Researcher: The target is the thiosulfate sulfurtransferase GlpE from Actinomycetes: MSYAGDITPQAAWELLQSNPDAVLVDVRTHAEWQYVGVPDTSGIDRPTHLIEWVSYPDGARNTDFVDELKAAGVDGDRPVVFLCRSGQRSIGAAEAATAAGIGPSYNVLDGFEGATDADGHRGAVGWRAVGLPWRQS

The starting design is a 91-residue minibinder: SEADRAAEEALTEGDKRRNFRFLRRVFRAVRREVFASRPEDAERIFRRYMRELERLYGRGAITFRQMEEIDEGMEDIVMVYLHEQAALRRR

Predicted structure:
């Protein structure tokens, strides 16, 4: 397996609640964190790590991604849940973590905002749409 | 989809390097054009690039994951530009 699998936002939340070793890693850009908002796991005393998979604005892959995970204490045999905007970038993140021996590493289906619908809008699915905690600065 | 996932898994290292270079070219072009535009034109520019990405995906030239990554990066460029323009007007 290239990573442990895809899980729904609800299943990710349940994993974080039930397993004290589990962590959430948001792999979006700092622009998204600043202007869209971030998941909020403070209510369950679980860390959320903010580590870009690709950099704003040039789209460069973060070649330090695995090192940054490890520096944040995300290493070894612990459940890691990767979250991006729509569930696509976080597949790459989960694969990279797994290749480095970190995991089980999961991808959150639909991400934070969800994919665009037929009208080009986000928000029908994903972390926010299902009512999970989040904050905006 | 399973088909989209299979297409992504089939990528060679050469494919990944080509995709990286393509992505960077697109972001540079979008950023240049958006930042040279009037704020009211930024959405139109974004939609023009998005239509081209949808065409590339439809004919198999890029994977779904590539299209979504480029879409999301272009959204960031436009979002940051518009926020910066709003901040300039407040000064």
């Amino acid at each position: 397996m290239s990573y442990a699998g895809d899980i729904t936002p609800q299943a990710a939340w349940e994993l974080l609640q039930s397993n004290p070793d589990a962590v959430l890693v948001d792999v979006r850009t700092h622009a998204e964190w600043q202007y869209v908002g971030v998941p909020d796991t403070s209510g369950i005393d679980r860390p959320t790590h903010l580590i870009e998979w690709v950099s704003y604005p040039d789209g460069a892959r973060n070649t330090d991604f695995v090192d940054e995970l490890k520096a944040a204490g995300v290493d070894g045999d612990r459940p890691v849940v990767f979250l991006c905007r729509s569930g696509q970038r976080s597949i790459g993140a989960a694969e990279a973590a797994t290749a480095a021996g970190i995991g089980p590493s999961y991808n959150v289906l639909d991400g934070f905002e969800g994919a665009t619908d037929a009208d080009g809008h986000r928000g029908a699915v994903g972390w926010r749409a299902v009512g999970l905690p989040w904050r905006q600065s | 989809s399973e088909a989209d996932r299979a297409a992504e898994e089939a990528l060679t290292e050469g494919d990944k390097r080509r995709n990286f270079r393509f992505l960077r070219r697109v972001f540079r072009a979008v950023r240049r054009e958006v930042f040279a535009s009037r704020p009211e034109d930024a959405e139109r520019i974004f939609r023009r690039y998005m239509r081209e990405l949808e065409r590339l995906y439809g004919r198999g030239a890029i994977t779904f994951r590539q299209m979504e990554e480029i879409d999301e990066g272009m959204e960031d460029i436009v979002m940051v530009y518009l926020h910066e323009q709003a901040a300039l007007r407040r000064r």

Where do they meet?

Modeller: All structures and binding effects here are predicted by computation, not measured. Binder helix 4 runs past the target's Gln88, a basic cluster of Arg85, Arg89 and Arg122, and a hydrophobic patch around Tyr35, Val36 and Tyr56. Binder helix 2 lies against the target loop from Pro57 to Ala60.

Researcher: What does p.Glu72Arg do in binder helix 4?

Modeller: Its predicted effect is strongly negative. Glu72 forms salt bridges with target Arg89 and Arg122 and hydrogen-bonds to Ser86 and the Arg85 backbone. With arginine, the binder cannot be placed reliably, probably because a positive charge now faces that basic cluster. Glu72 stays.

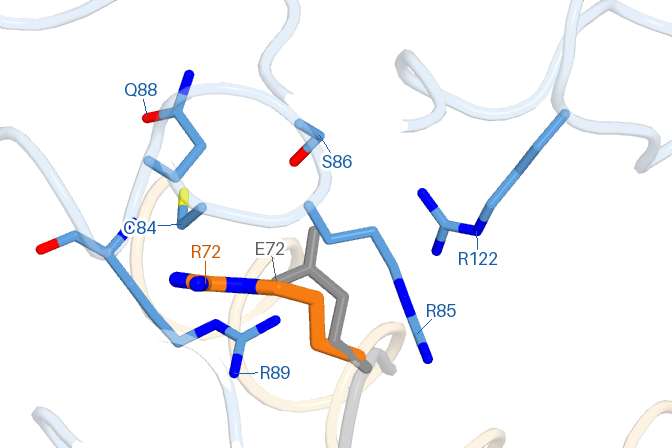
p.Glu72Arg overlaid on the earlier pose near target Arg85, Ser86, Arg89 and Arg122, with the old side chain gray, the new one orange and target residues blue. These views use one predicted model apiece and draw its polar contacts as dashes; the discussion ignores those that don't recur across predictions.

Researcher: And next door, p.Asp71Arg?

Modeller: The predicted effect is positive, and this candidate becomes the working design. Asp71 has a salt bridge with target Arg122, whereas Arg71 puts a like charge beside it. The contacts do not explain the gain.

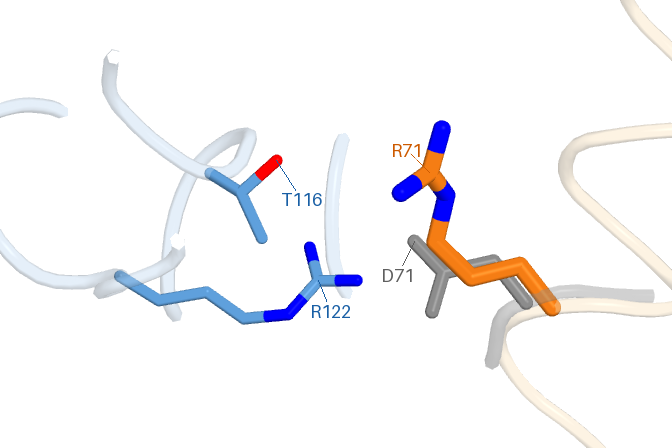
p.Asp71Arg beside target Thr116 and Arg122.

Researcher: What about p.Phe64Ser, earlier in that helix?

Modeller: It has a negative predicted effect, so Phe64 stays. The ring rests against target Gln88, while serine makes no lasting contact. Binder Arg65 also loses its salt bridge to target Glu95, although binder Arg71 gains contact with target Thr116.

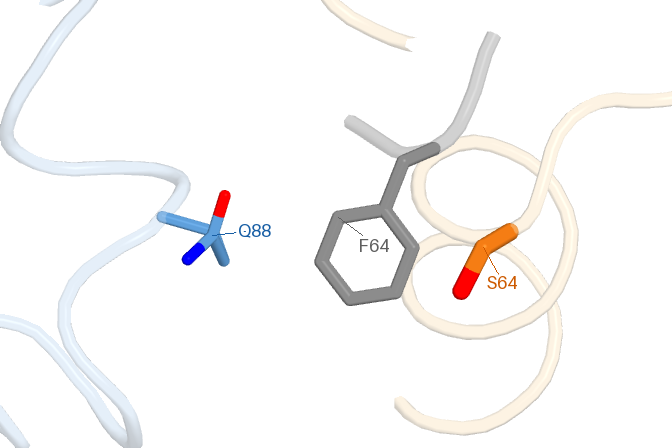
p.Phe64Ser beside target Gln88.

Researcher: How does p.Phe20Glu/p.Leu23Lys fare in helix 2?

Modeller: The pair's predicted effect is positive, and both mutations join the working design. Phe20 lies against target Arg61, while Glu20 only grazes Gly59. Leu23 hardly reaches target Asp58, but Lys23 rests on Gly59 and hydrogen-bonds to its backbone. A long side chain that donates hydrogen bonds plausibly suits this loop, though neither mutation can be credited alone.

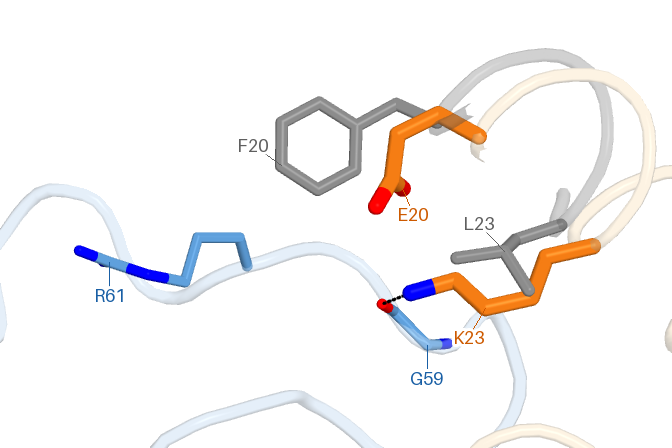
p.Phe20Glu/p.Leu23Lys near target Gly59 and Arg61.

Researcher: Back in helix 4, what happens with p.Arg71Gly?

Modeller: Here the predicted effect is negative, and Arg71 remains. Arginine sits near target Arg122, while glycine has no consistent target contact. Glycine may loosen the helix; arginine favors helices more than glycine or aspartate does, which could account for both results here.

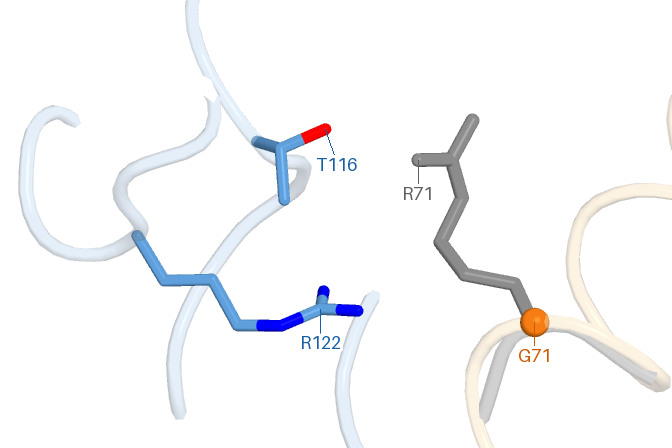
p.Arg71Gly near target Thr116 and Arg122.

Researcher: And p.His83Trp, farther along?

Modeller: The predicted effect is strongly negative, so His83 is kept. Both side chains lie against target Tyr35, leaving the drop unexplained by contacts. The larger ring may fit poorly there.

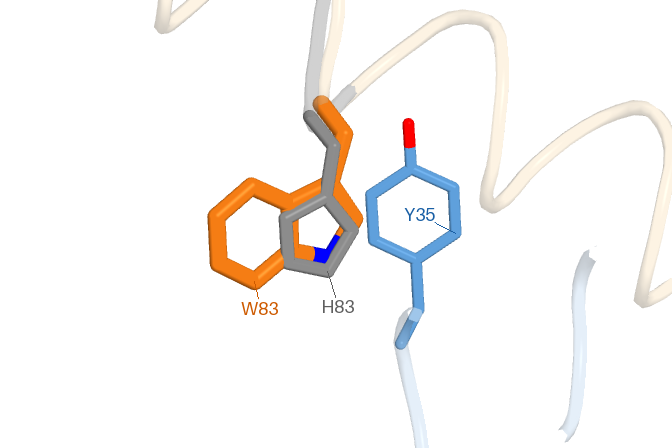
p.His83Trp beside target Tyr35.

Researcher: What does p.Glu68Lys do on the same helix?

Modeller: This candidate has a strongly negative predicted effect. Glu68 only brushes target Gln88 and Arg122 in the working design, yet lysine leaves no dependable binding arrangement. Charge near the basic cluster may matter even without close contact. Glu68 stays.

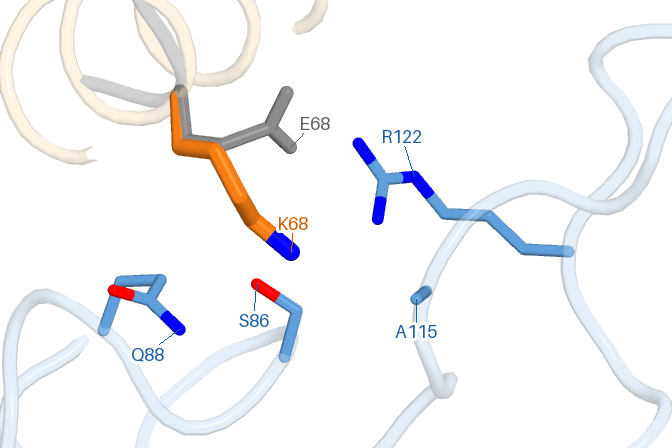
p.Glu68Lys overlaid on the earlier pose near target Ser86, Gln88 and Arg122.

Researcher: How about p.Phe64Ala?

Modeller: Its predicted effect is neutral, and the working design keeps Phe64. Alanine gives up the contact with target Gln88 just as serine does, so losing the ring seems insufficient to explain serine's result. Alanine's greater preference for helices may matter, though the two candidates also differ in helix 2.

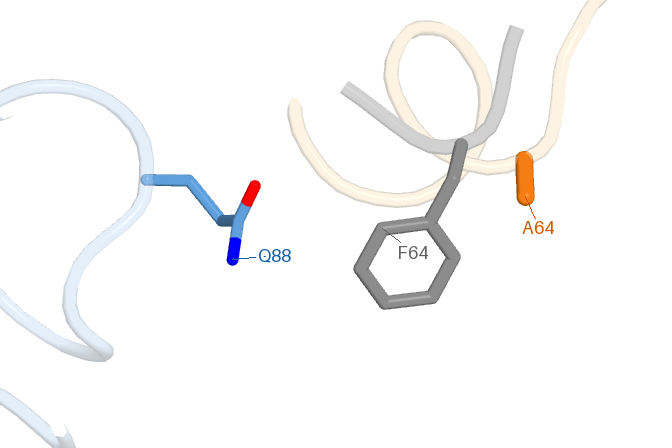
p.Phe64Ala beside target Gln88.

Researcher: What comes of p.Phe27Leu in helix 2?

Modeller: A positive predicted effect, so Leu27 is carried forward. Phenylalanine covers target Asp58 and Gly59. Leucine touches only Asp58, but binder Arg28 gains a salt bridge to that aspartate. The smaller side chain may let the helix settle better against the loop.

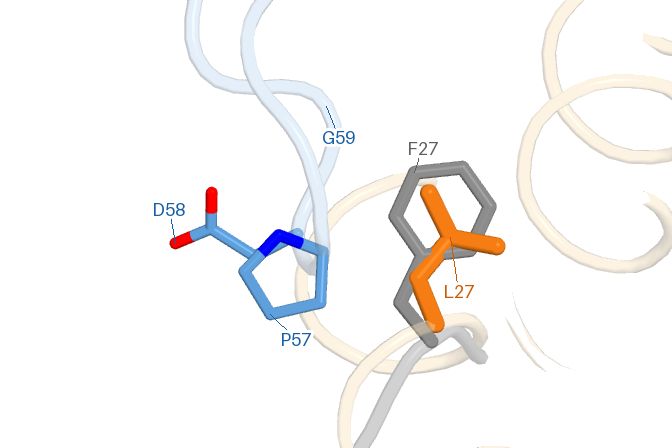
p.Phe27Leu near target Pro57, Asp58 and Gly59.

Researcher: And p.Arg71Trp/p.Asp76Tyr in helix 4?

Modeller: Together their predicted effect is strongly negative, and neither is kept. Arg71 contacts target Thr116. Asp76 hydrogen-bonds to target Thr29, forms a salt bridge with Arg85 and nestles against Tyr56 and Glu32, despite the latter's like charge. The candidate has no reliable placement. Losing aspartate's polar network is a plausible cause, but tryptophan may contribute.

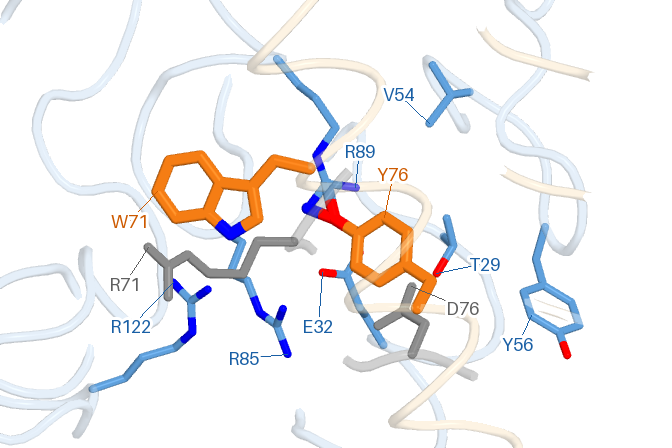
p.Arg71Trp/p.Asp76Tyr with target Thr29, Glu32, Tyr56, Arg85 and Arg122.

Researcher: What about p.Asp76Trp/p.Val80Trp?

Modeller: The predicted effect is strongly negative, leaving the working design unchanged. Val80 fits against target Tyr35 and Tyr56, one helical turn from binder Asp76 and its polar contacts. With two tryptophans, no convincing complex emerges. Crowding and the lost charge could both matter, and the pair does not separate them.

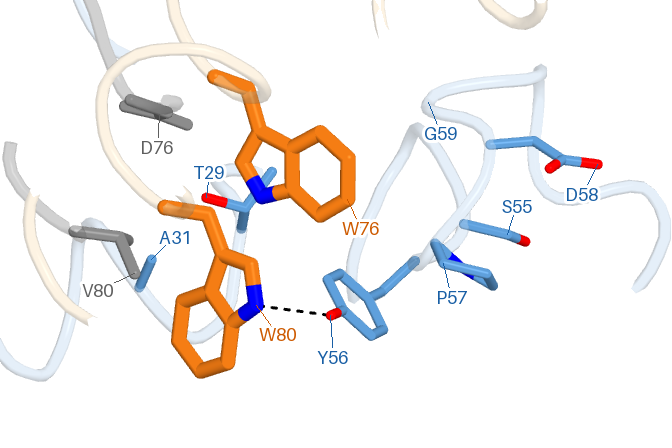
p.Asp76Trp/p.Val80Trp with target Thr29, Ala31, Tyr56 and Pro57.

Researcher: What does p.Glu52Arg do in helix 3?

Modeller: The predicted effect is neutral, and Glu52 stays. Neither side chain keeps contact with the target, which probably explains why this charge reversal is tolerated.

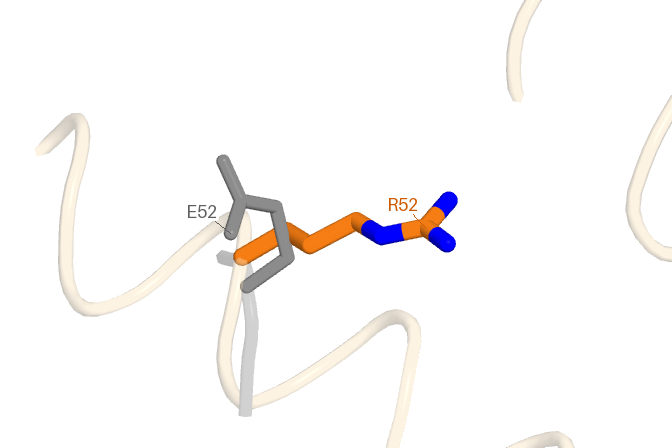
p.Glu52Arg, with no target residue close enough to draw.

Researcher: How does p.Arg31His/p.Glu69Ile fare, across helices 2 and 4?

Modeller: Its predicted effect is positive, and both mutations enter the working design. His31 rests on target Pro57, as arginine does. Glu69 scarcely meets target Arg89, whereas Ile69 sits against Gln88 and Arg89, and binder Arg65 gains contact with target Gln88. Isoleucine may suit the carbon stems of those polar side chains, although its contribution is not isolated.

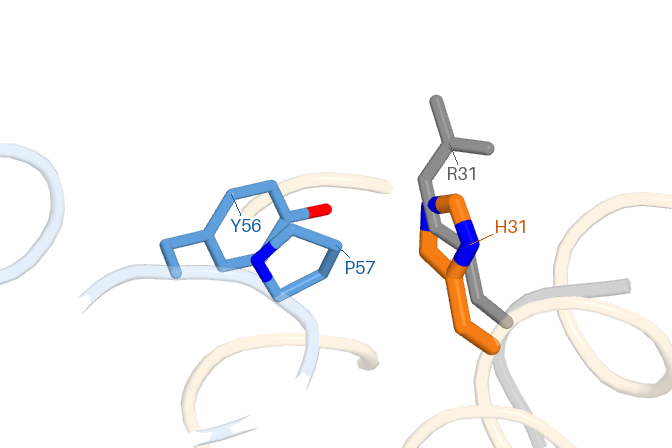
p.Arg31His near target Tyr56 and Pro57.

Researcher: And p.Ile77Val in helix 4?

Modeller: Essentially neutral in predicted effect, so Ile77 remains. Isoleucine presses against target Tyr56, while valine, one carbon smaller, just skims Tyr56 and Pro57. That extra packing appears to add little.

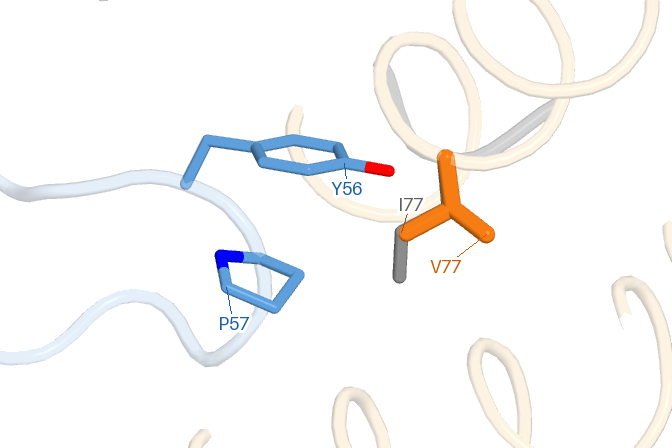
p.Ile77Val near target Tyr56 and Pro57.

Researcher: What happens with p.Glu20Ala/p.His83Met?

Modeller: The pair has a strongly negative predicted effect and is set aside. Glu20 lightly touches target Gly59 and Arg61; alanine loses those contacts, and binder Arg24 loses its salt bridge to target Asp58. Met83 still meets target Tyr35. Both candidates that replace His83 fare badly, suggesting that contact with Tyr35 alone is not enough, but here the helix 2 losses could also be responsible.

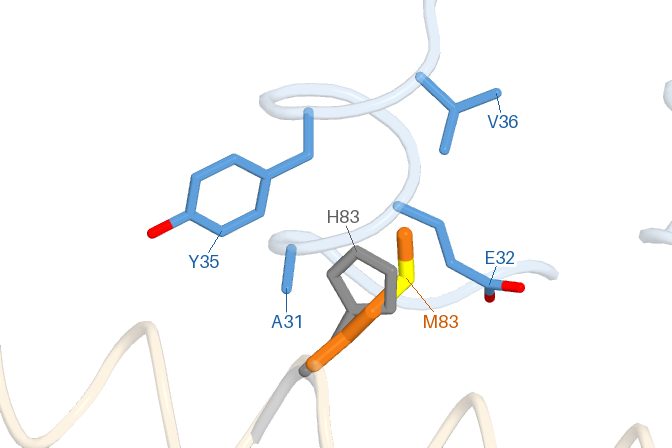
p.His83Met near target Ala31, Glu32, Tyr35 and Val36, with the old binder overlaid on the new pose.

Researcher: And p.Arg48Val in helix 3?

Modeller: The predicted effect is neutral, so Arg48 stays. Neither arginine nor valine steadily engages the target, consistent with a position outside the interface.

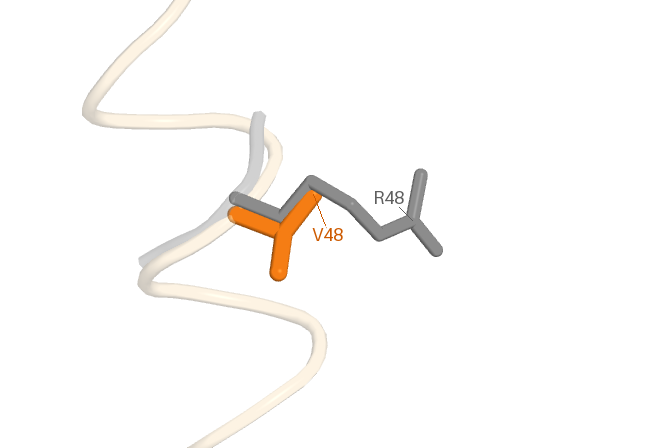
p.Arg48Val, with no target residue close enough to draw.

Researcher: Which design comes out best overall?

Modeller: The one carrying p.Phe20Glu/p.Leu23Lys/p.Phe27Leu/p.Arg31His/p.Glu69Ile/p.Asp71Arg. Relative to the start, the combined predicted effect is strongly positive, and the interface is modelled with confidence.

Its sequence is: SEADRAAEEALTEGDKRRNERFKRRVLRAVHREVFASRPEDAERIFRRYMRELERLYGRGAITFRQMEIIREGMEDIVMVYLHEQAALRRR

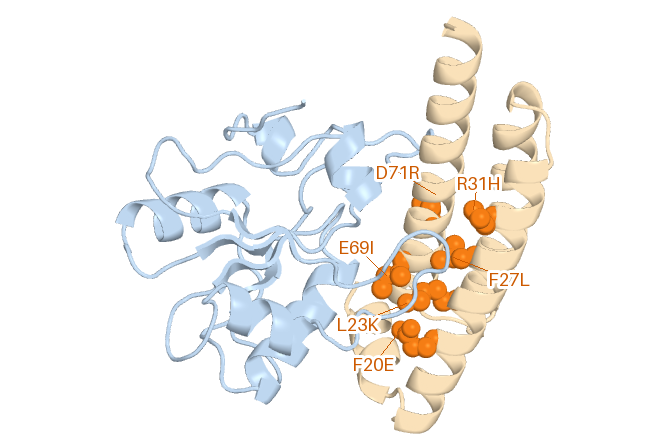
The whole final complex, with the target pale blue, the binder pale orange and side chains that differ from the start as orange spheres.

Researcher: So what does this target want from a binder?

Modeller: The predictions favor an acidic center on helix 4, with Glu72, Glu75 and Asp76 pairing with the target's arginines and Glu68 nearby. Hydrophobic side chains flank it: Ile69 against target Gln88 and Arg89, and Met79 and Val80 against the target's Tyr35 patch. The roles of Glu75 and Met79 rest on modelled contacts alone. Among the residues tried, histidine is favored at binder position 83 and arginine at 71, despite the like charge beside it.

On helix 2, they favor Lys23 reaching the backbone of target Gly59, leucine over phenylalanine at 27, and Arg24 and Arg28 pairing with target Asp58. Binder Glu20 and Lys23 are supported only as a pair, as are His31 and Ile69.

Binder positions 48, 52 and 77 tolerate the mutations tried, and 64 accepts alanine. The predictions argue against positive charge at 68 or 72, serine at 64, glycine at 71, tryptophan at 83, the p.Glu20Ala/p.His83Met pair, and bulky aromatic pairs that replace Asp76.